# Nanobody variants against a Bacillaceae head-tail connector protein

Target, a head-tail connector protein from Bacillaceae: MIKITELDIAFVKNYLRVDFEEDDLFIDMLITASQGFIQTYLNQKFTDFEEVPDELTIPALTLIAHWYENREIKTDRGAHEILYSFSGILDMHRLWQGGAILI

Starting nanobody, numbered sequentially along its chain: EVQLVESGGGVVQPGGSLRLSCAASGFTLSDYNGYWYRQAAGIERELIAAIKTNGRTLYVDSVKGRFTISRDNSENTMYLQMNSLRAEDTGLYYCARLPGPDNYKGFSRRIIWGQGTLVTVSS

In silico complex, binder last:
């Protein structure tokens, strides 16, 4: 699977079924925003992983599609609802502040 | 305290030029992708230009070839050079910061906005 760090304009345009160039800047910004939002949710940078988890890509694409359809980066509430639908996967990679429970 | 302050707006004739500045404080500007937006009266903000942490720039078609985004790291300031200005370029211009994937800095989920600087292009 393409990694979240490997997302680019061409790949995302194909995912969104966009075949024109007028939104390239907006799509590039959405890629950046999705990556930032997921790193914030995980409380980790991508560079903190030995290998970036493949499971991060679909949540990122879902955020990008949501923002693209609404033509704006909406507030944290809508984006949080999307991340909560993926929380079963995302929380496996999350660094919990103040007391991760070890096995 | 994280802050962006725009300046350099004014009144200019069509075909004229202006240079906008965006001074950052409370963070290192070059650690993040930088963005310029504009907003005409009654319209939502429009993203028009970006400068990435690696120095690459992107523009919307309506400003490509006329506007140049740049960054001066020693001044912690981002610029928008606007040439060949048209009446439809009139609006309030904002700079913005987003978290970047390679320069993640803690837990900000928000775009950081400046207050805006007004550009009026009229004959």
């Amino acid at each position: 699977m393409i990694k979240i760090t490997e997302l680019d304009i061409a790949f995302v345009k194909n995912y969104l079924r966009v075949d024109f160039e007028e939104d390239d800047l907006f799509i590039d910004m959405l890629i950046t925003a999705s990556q930032g939002f997921i790193q914030t949710y995980l409380n980790q940078k991508f560079t903190d992983f030995e290998e970036v988890p493949d499971e991060l890509t679909i949540p990122a694409l879902t955020l990008i599609a949501h923002w693209y359809e609404n033509r704006e980066i909406k507030t944290d509430r809508g984006a949080h609802e999307i991340l909560y639908s993926f929380s079963g996967i995302l929380d496996m990679h999350r660094l919990w502040q103040g007391g991760a429970i070890l096995i | 305290e994280v802050q962006l302050v725009e300046s350099g707006g004014g009144v200019v004739q069509p075909g004229g030029s202006l240079r906008l500045s965006c001074a950052a404080s409370g963070f290192t500007l070059s650690d993040y992708n930088g963005y310029w937006y504009r907003q005409a009266a009654g319209i939502e903000r429009e993203l028009i230009a970006a400068i990435k942490t690696n120095g690459r720039t992107l523009y919307v078609d309506s400003v490509k070839g006329r506007f140049t985004i740049s960054r001066d790291n020693s001044e912690n300031t981002m610029y928008l050079q606007m040439n060949s200005l048209r009446a439809e370029d009139t609006g309030l211009y904002y700079c913005a910061r987003l978290p970047g994937p390679d320069n993640y800095k803690g837990f900000s989920r928000r775009i950081i906005w400046g207050q805006g600087t007004l550009v009026t292009v009229s004959s």

All structures, and all judgments of whether binding rose, fell or held, were computed rather than measured.

## F107Y

The first variant carried F107Y in CDR3 and was disfavored by the calculation, leaving the starting design as the reference. Binder F107 had only grazed target T40. Tyrosine added just a hydroxyl, yet the nanobody could no longer be placed reliably, which so faint a contact did not explain.

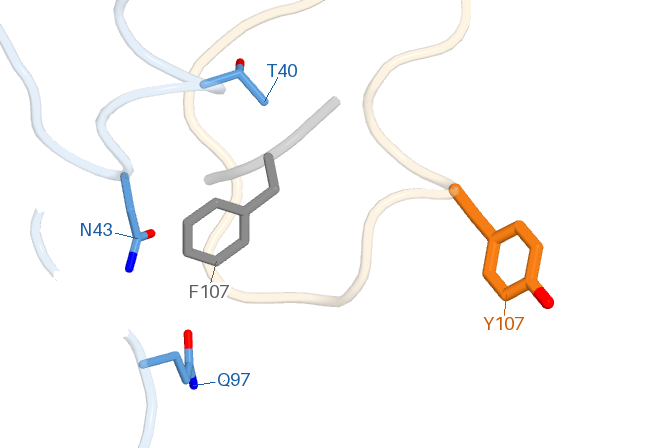
F107Y overlaid on the reference pose near target T40, N43 and Q97, with the old side chain gray, the new one orange and target residues blue. Here and below, any dashes link polar atoms that lie close in one sampled model; the description keeps to bonds found in a majority of the models.

## A50I

With A50I in CDR2, the modelled interface deteriorated. The alanine had lightly touched target L25, and the variant had no dependable pose. Although isoleucine is chemically a good partner for leucine, its branched side chain may not have fitted here.

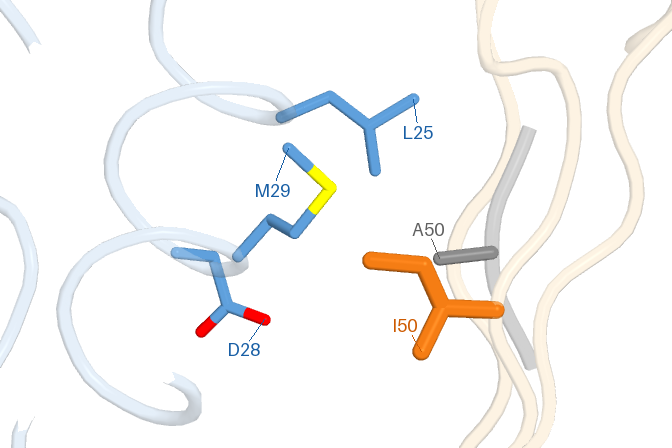
A50I beside target L25, D28 and M29.

## A50L

The calculation also disfavored A50L, at the same position. Leucine branches farther from the backbone than isoleucine, but it too left the binding geometry uncertain. Together, the two variants suggested that the space beside target L25 suited a small residue.

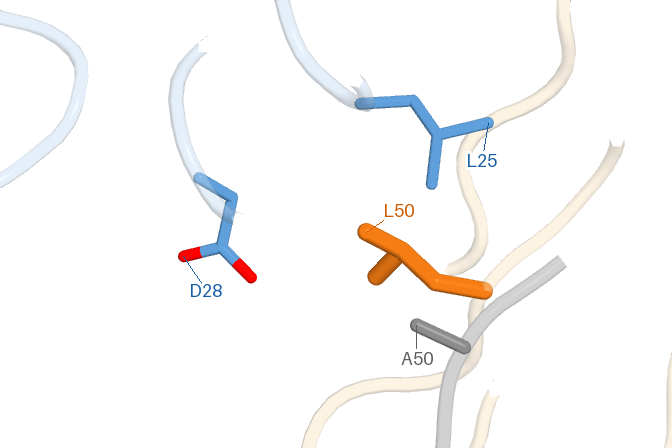
A50L with target L25 and D28.

## Y35F

Y35F in CDR1 made the modelled interface deteriorate. Binder Y35 had rested against target M29, and although phenylalanine kept the ring, no convincing complex emerged. The hydroxyl apparently mattered, but the contacts with the target did not show why.

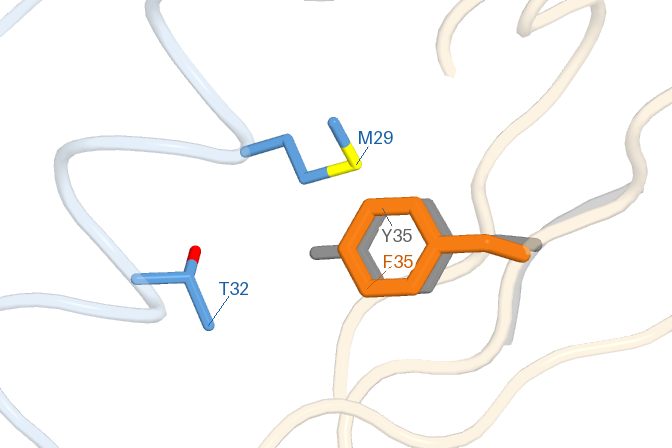
Y35F near target M29 and T32.

## P101M

The CDR3 mutation P101M was disfavored by the calculation. Proline had lain against target Q35, whereas the methionine variant found no clear placement. Proline restricts the backbone, so a long, flexible replacement may have changed the loop's shape or crowded the target helix.

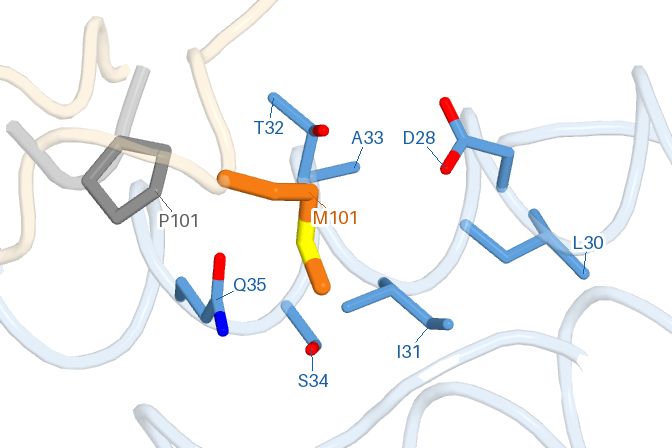
P101M overlaid on the reference pose, with target residues including I31, T32 and Q35.

## L58Y, Y59D and Y104N

When L58Y and Y59D in CDR2 were combined with Y104N in CDR3, the modelled interface deteriorated. Binder L58 had packed against target L25 and D28, binder Y59 had brushed target L25, and binder Y104 had covered target Q39, T40, Q44 and K45. The variant's pose was unreliable. Losing a broad aromatic contact was a plausible cause, but no single mutation could be blamed.

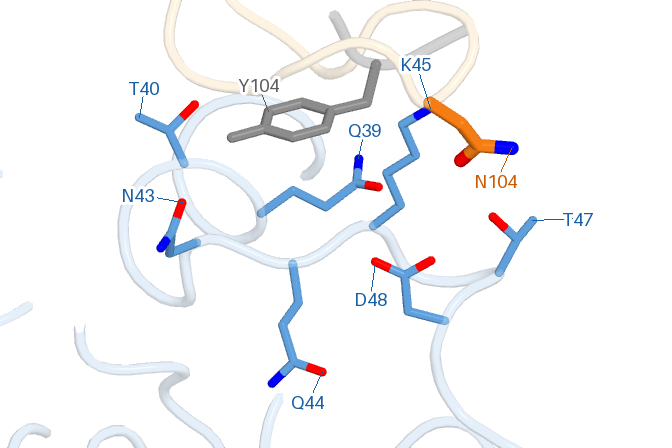
Y104N overlaid on the reference pose near target Q39, T40, Q44 and K45.

## N33Q

The calculation disfavored N33Q in CDR1. Binder N33 had formed a hydrogen bond with target T32, and the variant could not be positioned with confidence. Glutamine offers the same amide one carbon farther out, which may have spoiled the bond's geometry.

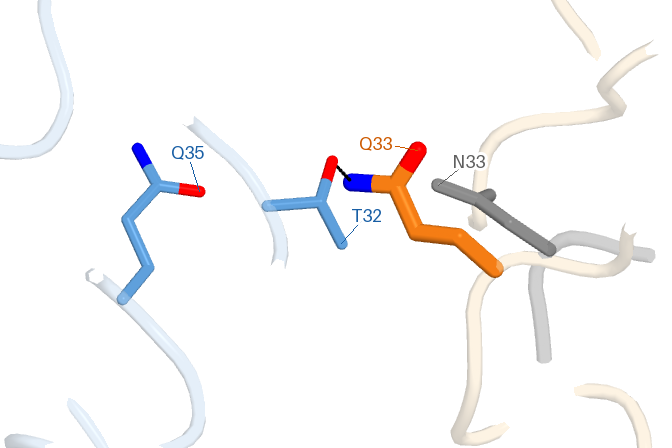
N33Q beside target T32 and Q35.

## R109L

With R109L in CDR3, the modelled interface improved, and this variant became the reference. Like arginine, leucine lay against target F37 and T40, and it probably suited that partly hydrophobic patch because it covered it without burying a charge. Elsewhere, binder L98 gained contact with target T32, and binder P101 with target K45.

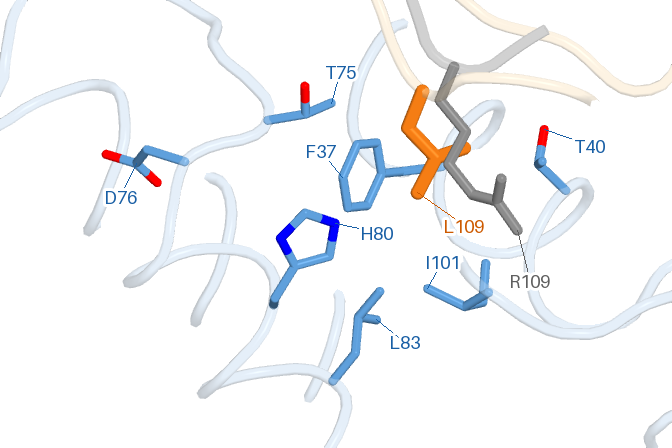
R109L among target residues including F37, T40 and T75.

## L29I

L29I in CDR1 was favored by the calculation and joined R109L in the reference. Neither leucine nor isoleucine made lasting contact with the target, but the nanobody's pose shifted. The effect was presumably indirect, perhaps arising from altered packing beneath the loop.

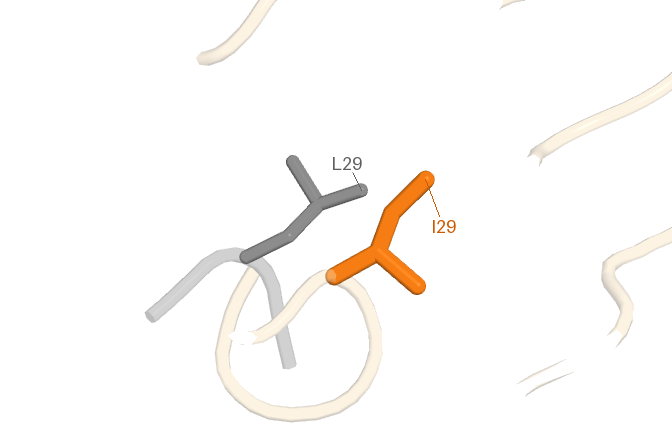
L29I, with no target residue close enough to be drawn.

## N103E, F107Y and S108E

Three CDR3 mutations, N103E, F107Y and S108E, came together, and the modelled interface improved greatly. All three were carried into the reference.

In the shifted pose, binder F107 had lain against target F37 and Y41. Tyrosine instead met target T40 and Y41 and formed a hydrogen bond with target R94. Binder position 103 still had no consistent partner, and position 108 still only skimmed target T75. Elsewhere, binder Y37 gained contact with target M29, binder L58 reached target I9, and the backbone of binder P101 hydrogen-bonded to target T40. Binder L109 lost contact with target F37.

F107Y alone had been disfavored in the starting design, so its value apparently depended on the new pose or the accompanying mutations. This variant could not apportion credit among the three.

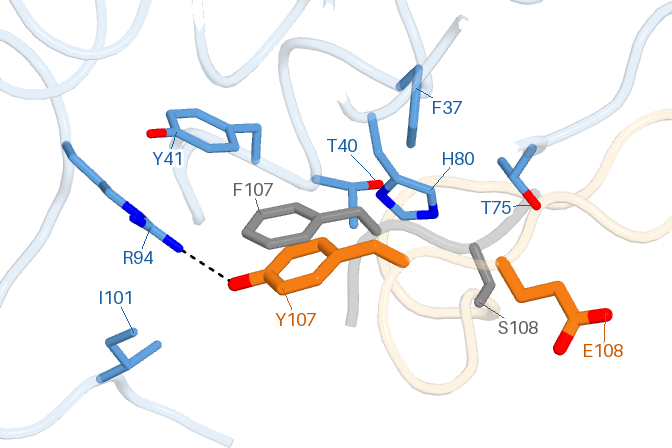
F107Y and S108E with target residues including T40, Y41, T75 and R94.

## K52N

The modelled interface deteriorated sharply with K52N in CDR2. Binder K52 had packed against target D28 and formed a salt bridge with it, and the variant had no trustworthy pose. Shorter and neutral, asparagine could not supply that charge pair, which was probably an important anchor.

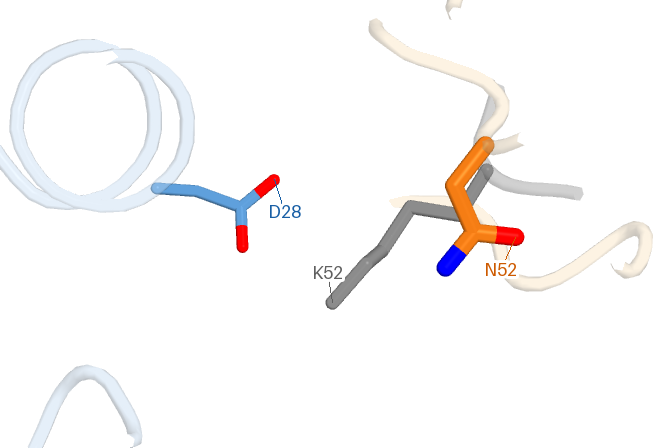
K52N beside target D28.

## I111V

I111V in CDR3 was disfavored by the calculation. Isoleucine had just reached target M29, while valine, one carbon smaller, made no persistent contact. That marginal touch may have mattered, or isoleucine may have supported the loop itself.

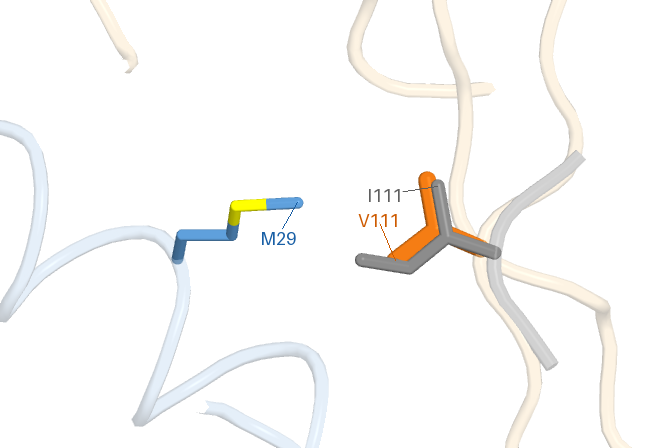
I111V near target M29.

## N33S, K52R and P101H

Combining N33S, K52R and P101H, one in each CDR, made the modelled interface deteriorate. Serine lost the hydrogen bond to target T32. Arginine kept the salt bridge to target D28 but lost the accompanying packing. Histidine preserved the contact with target Q39 and the backbone hydrogen bond to target T40, and also reached target K45. Binder L58 parted from target I9. The losses seemingly outweighed the added contact, though the mutations' effects could not be separated.

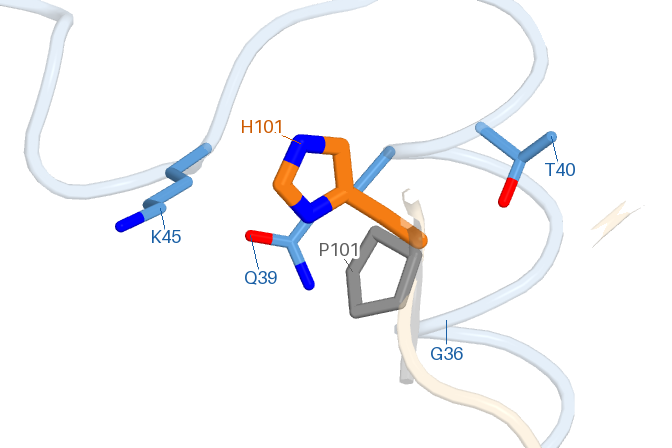
P101H with target G36, Q39, T40 and K45.

## L58F, Y104L and I111F

A variant carrying L58F in CDR2 with Y104L and I111F in CDR3 was strongly disfavored by the calculation. In the reference, binder Y104 lay across target G36, F37 and T40 and hydrogen-bonded to the backbone of F37, which a leucine side chain cannot do. The phenylalanines added bulk where binder L58 had met target I9, L25 and D28, and where binder I111 had grazed target M29. No reliable complex resulted, and either crowding or the missing tyrosine could have contributed.

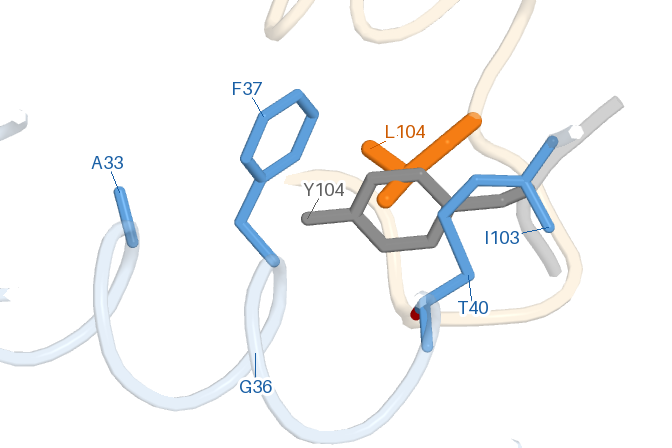
Y104L near target residues including G36, F37 and T40.

## Y107F

With the reversal Y107F alone, the modelled interface deteriorated. Phenylalanine kept the contacts with target T40 and Y41 and added target F37 and I103, but lost the hydrogen bond to target R94. This comparison isolated the hydroxyl, suggesting that in this setting its bond was worth more than broader packing.

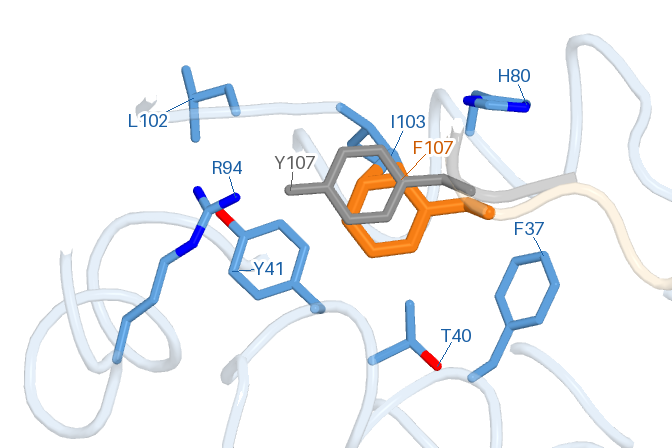
Y107F with target F37, T40, Y41, R94 and I103.

## G100A, P101G and Y107F

When G100A and P101G accompanied Y107F in CDR3, the modelled interface was essentially unchanged in quality, and the reference was retained. Binder position 100 had no regular contact either way. Binder G101 only brushed target T40, giving up the backbone hydrogen bond and the contact with target Q39. Binder F107 again gained target F37 and lost target R94, while binder L109 gained target W67. The changes at positions 100 and 101 apparently offset the cost of Y107F, perhaps by letting the loop settle differently.

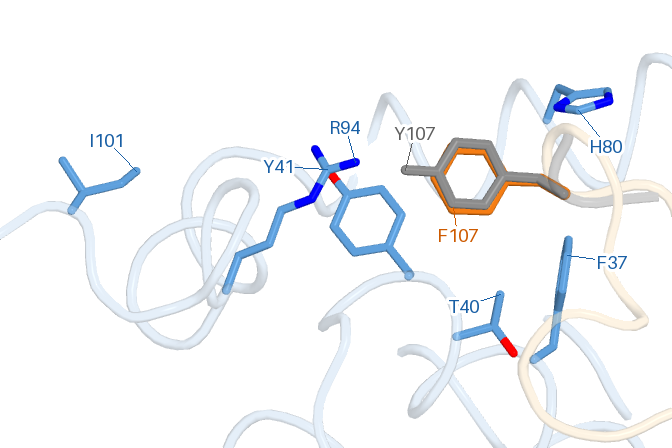
Y107F in the triple variant, near target F37, T40, Y41 and R94.

## The final design

The best design carried L29I, N103E, F107Y, S108E and R109L, and the calculation strongly favored it over the start, with a confidently predicted interface.

Final sequence: EVQLVESGGGVVQPGGSLRLSCAASGFTISDYNGYWYRQAAGIERELIAAIKTNGRTLYVDSVKGRFTISRDNSENTMYLQMNSLRAEDTGLYYCARLPGPDEYKGYELRIIWGQGTLVTVSS

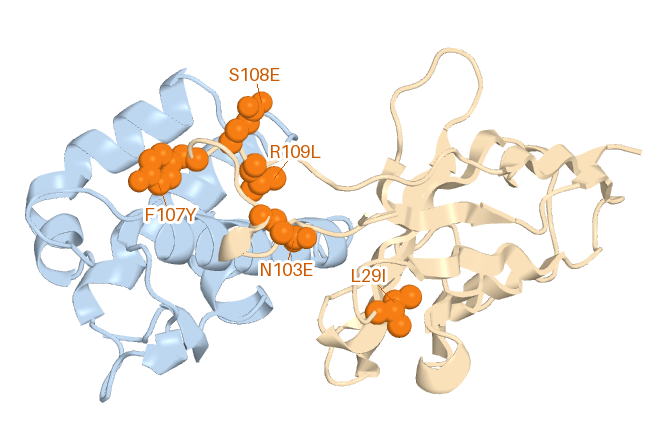
The whole final complex, with the target pale blue, the binder pale orange and side chains that differ from the start as orange spheres.

## What this target wants from a binder

The predictions favored hydrophobic and aromatic cover around target L25 and M29, supplied by binder Y35, Y37, L47, L58 and L98. Beside that patch, they favored polar side chains of suitable reach: lysine at binder position 52 for target D28, and asparagine at 33 for target T32.

In CDR3, the preferred design placed tyrosines at 104 and 107, combining ring packing around target T40 with hydrogen bonds to the target's F37 backbone and to target R94. The advantage of binder Y107 appeared only after other mutations. Leucine was favored over arginine at binder position 109, where it finally lay against target I73 and made a backbone hydrogen bond to target T75. Isoleucine at binder position 29 seemed to help indirectly.

The predictions argued against enlarging binder A50, lengthening N33, shortening I111, putting methionine at 101, removing the hydroxyl from Y35 or Y107, and especially replacing K52 with the short, neutral asparagine.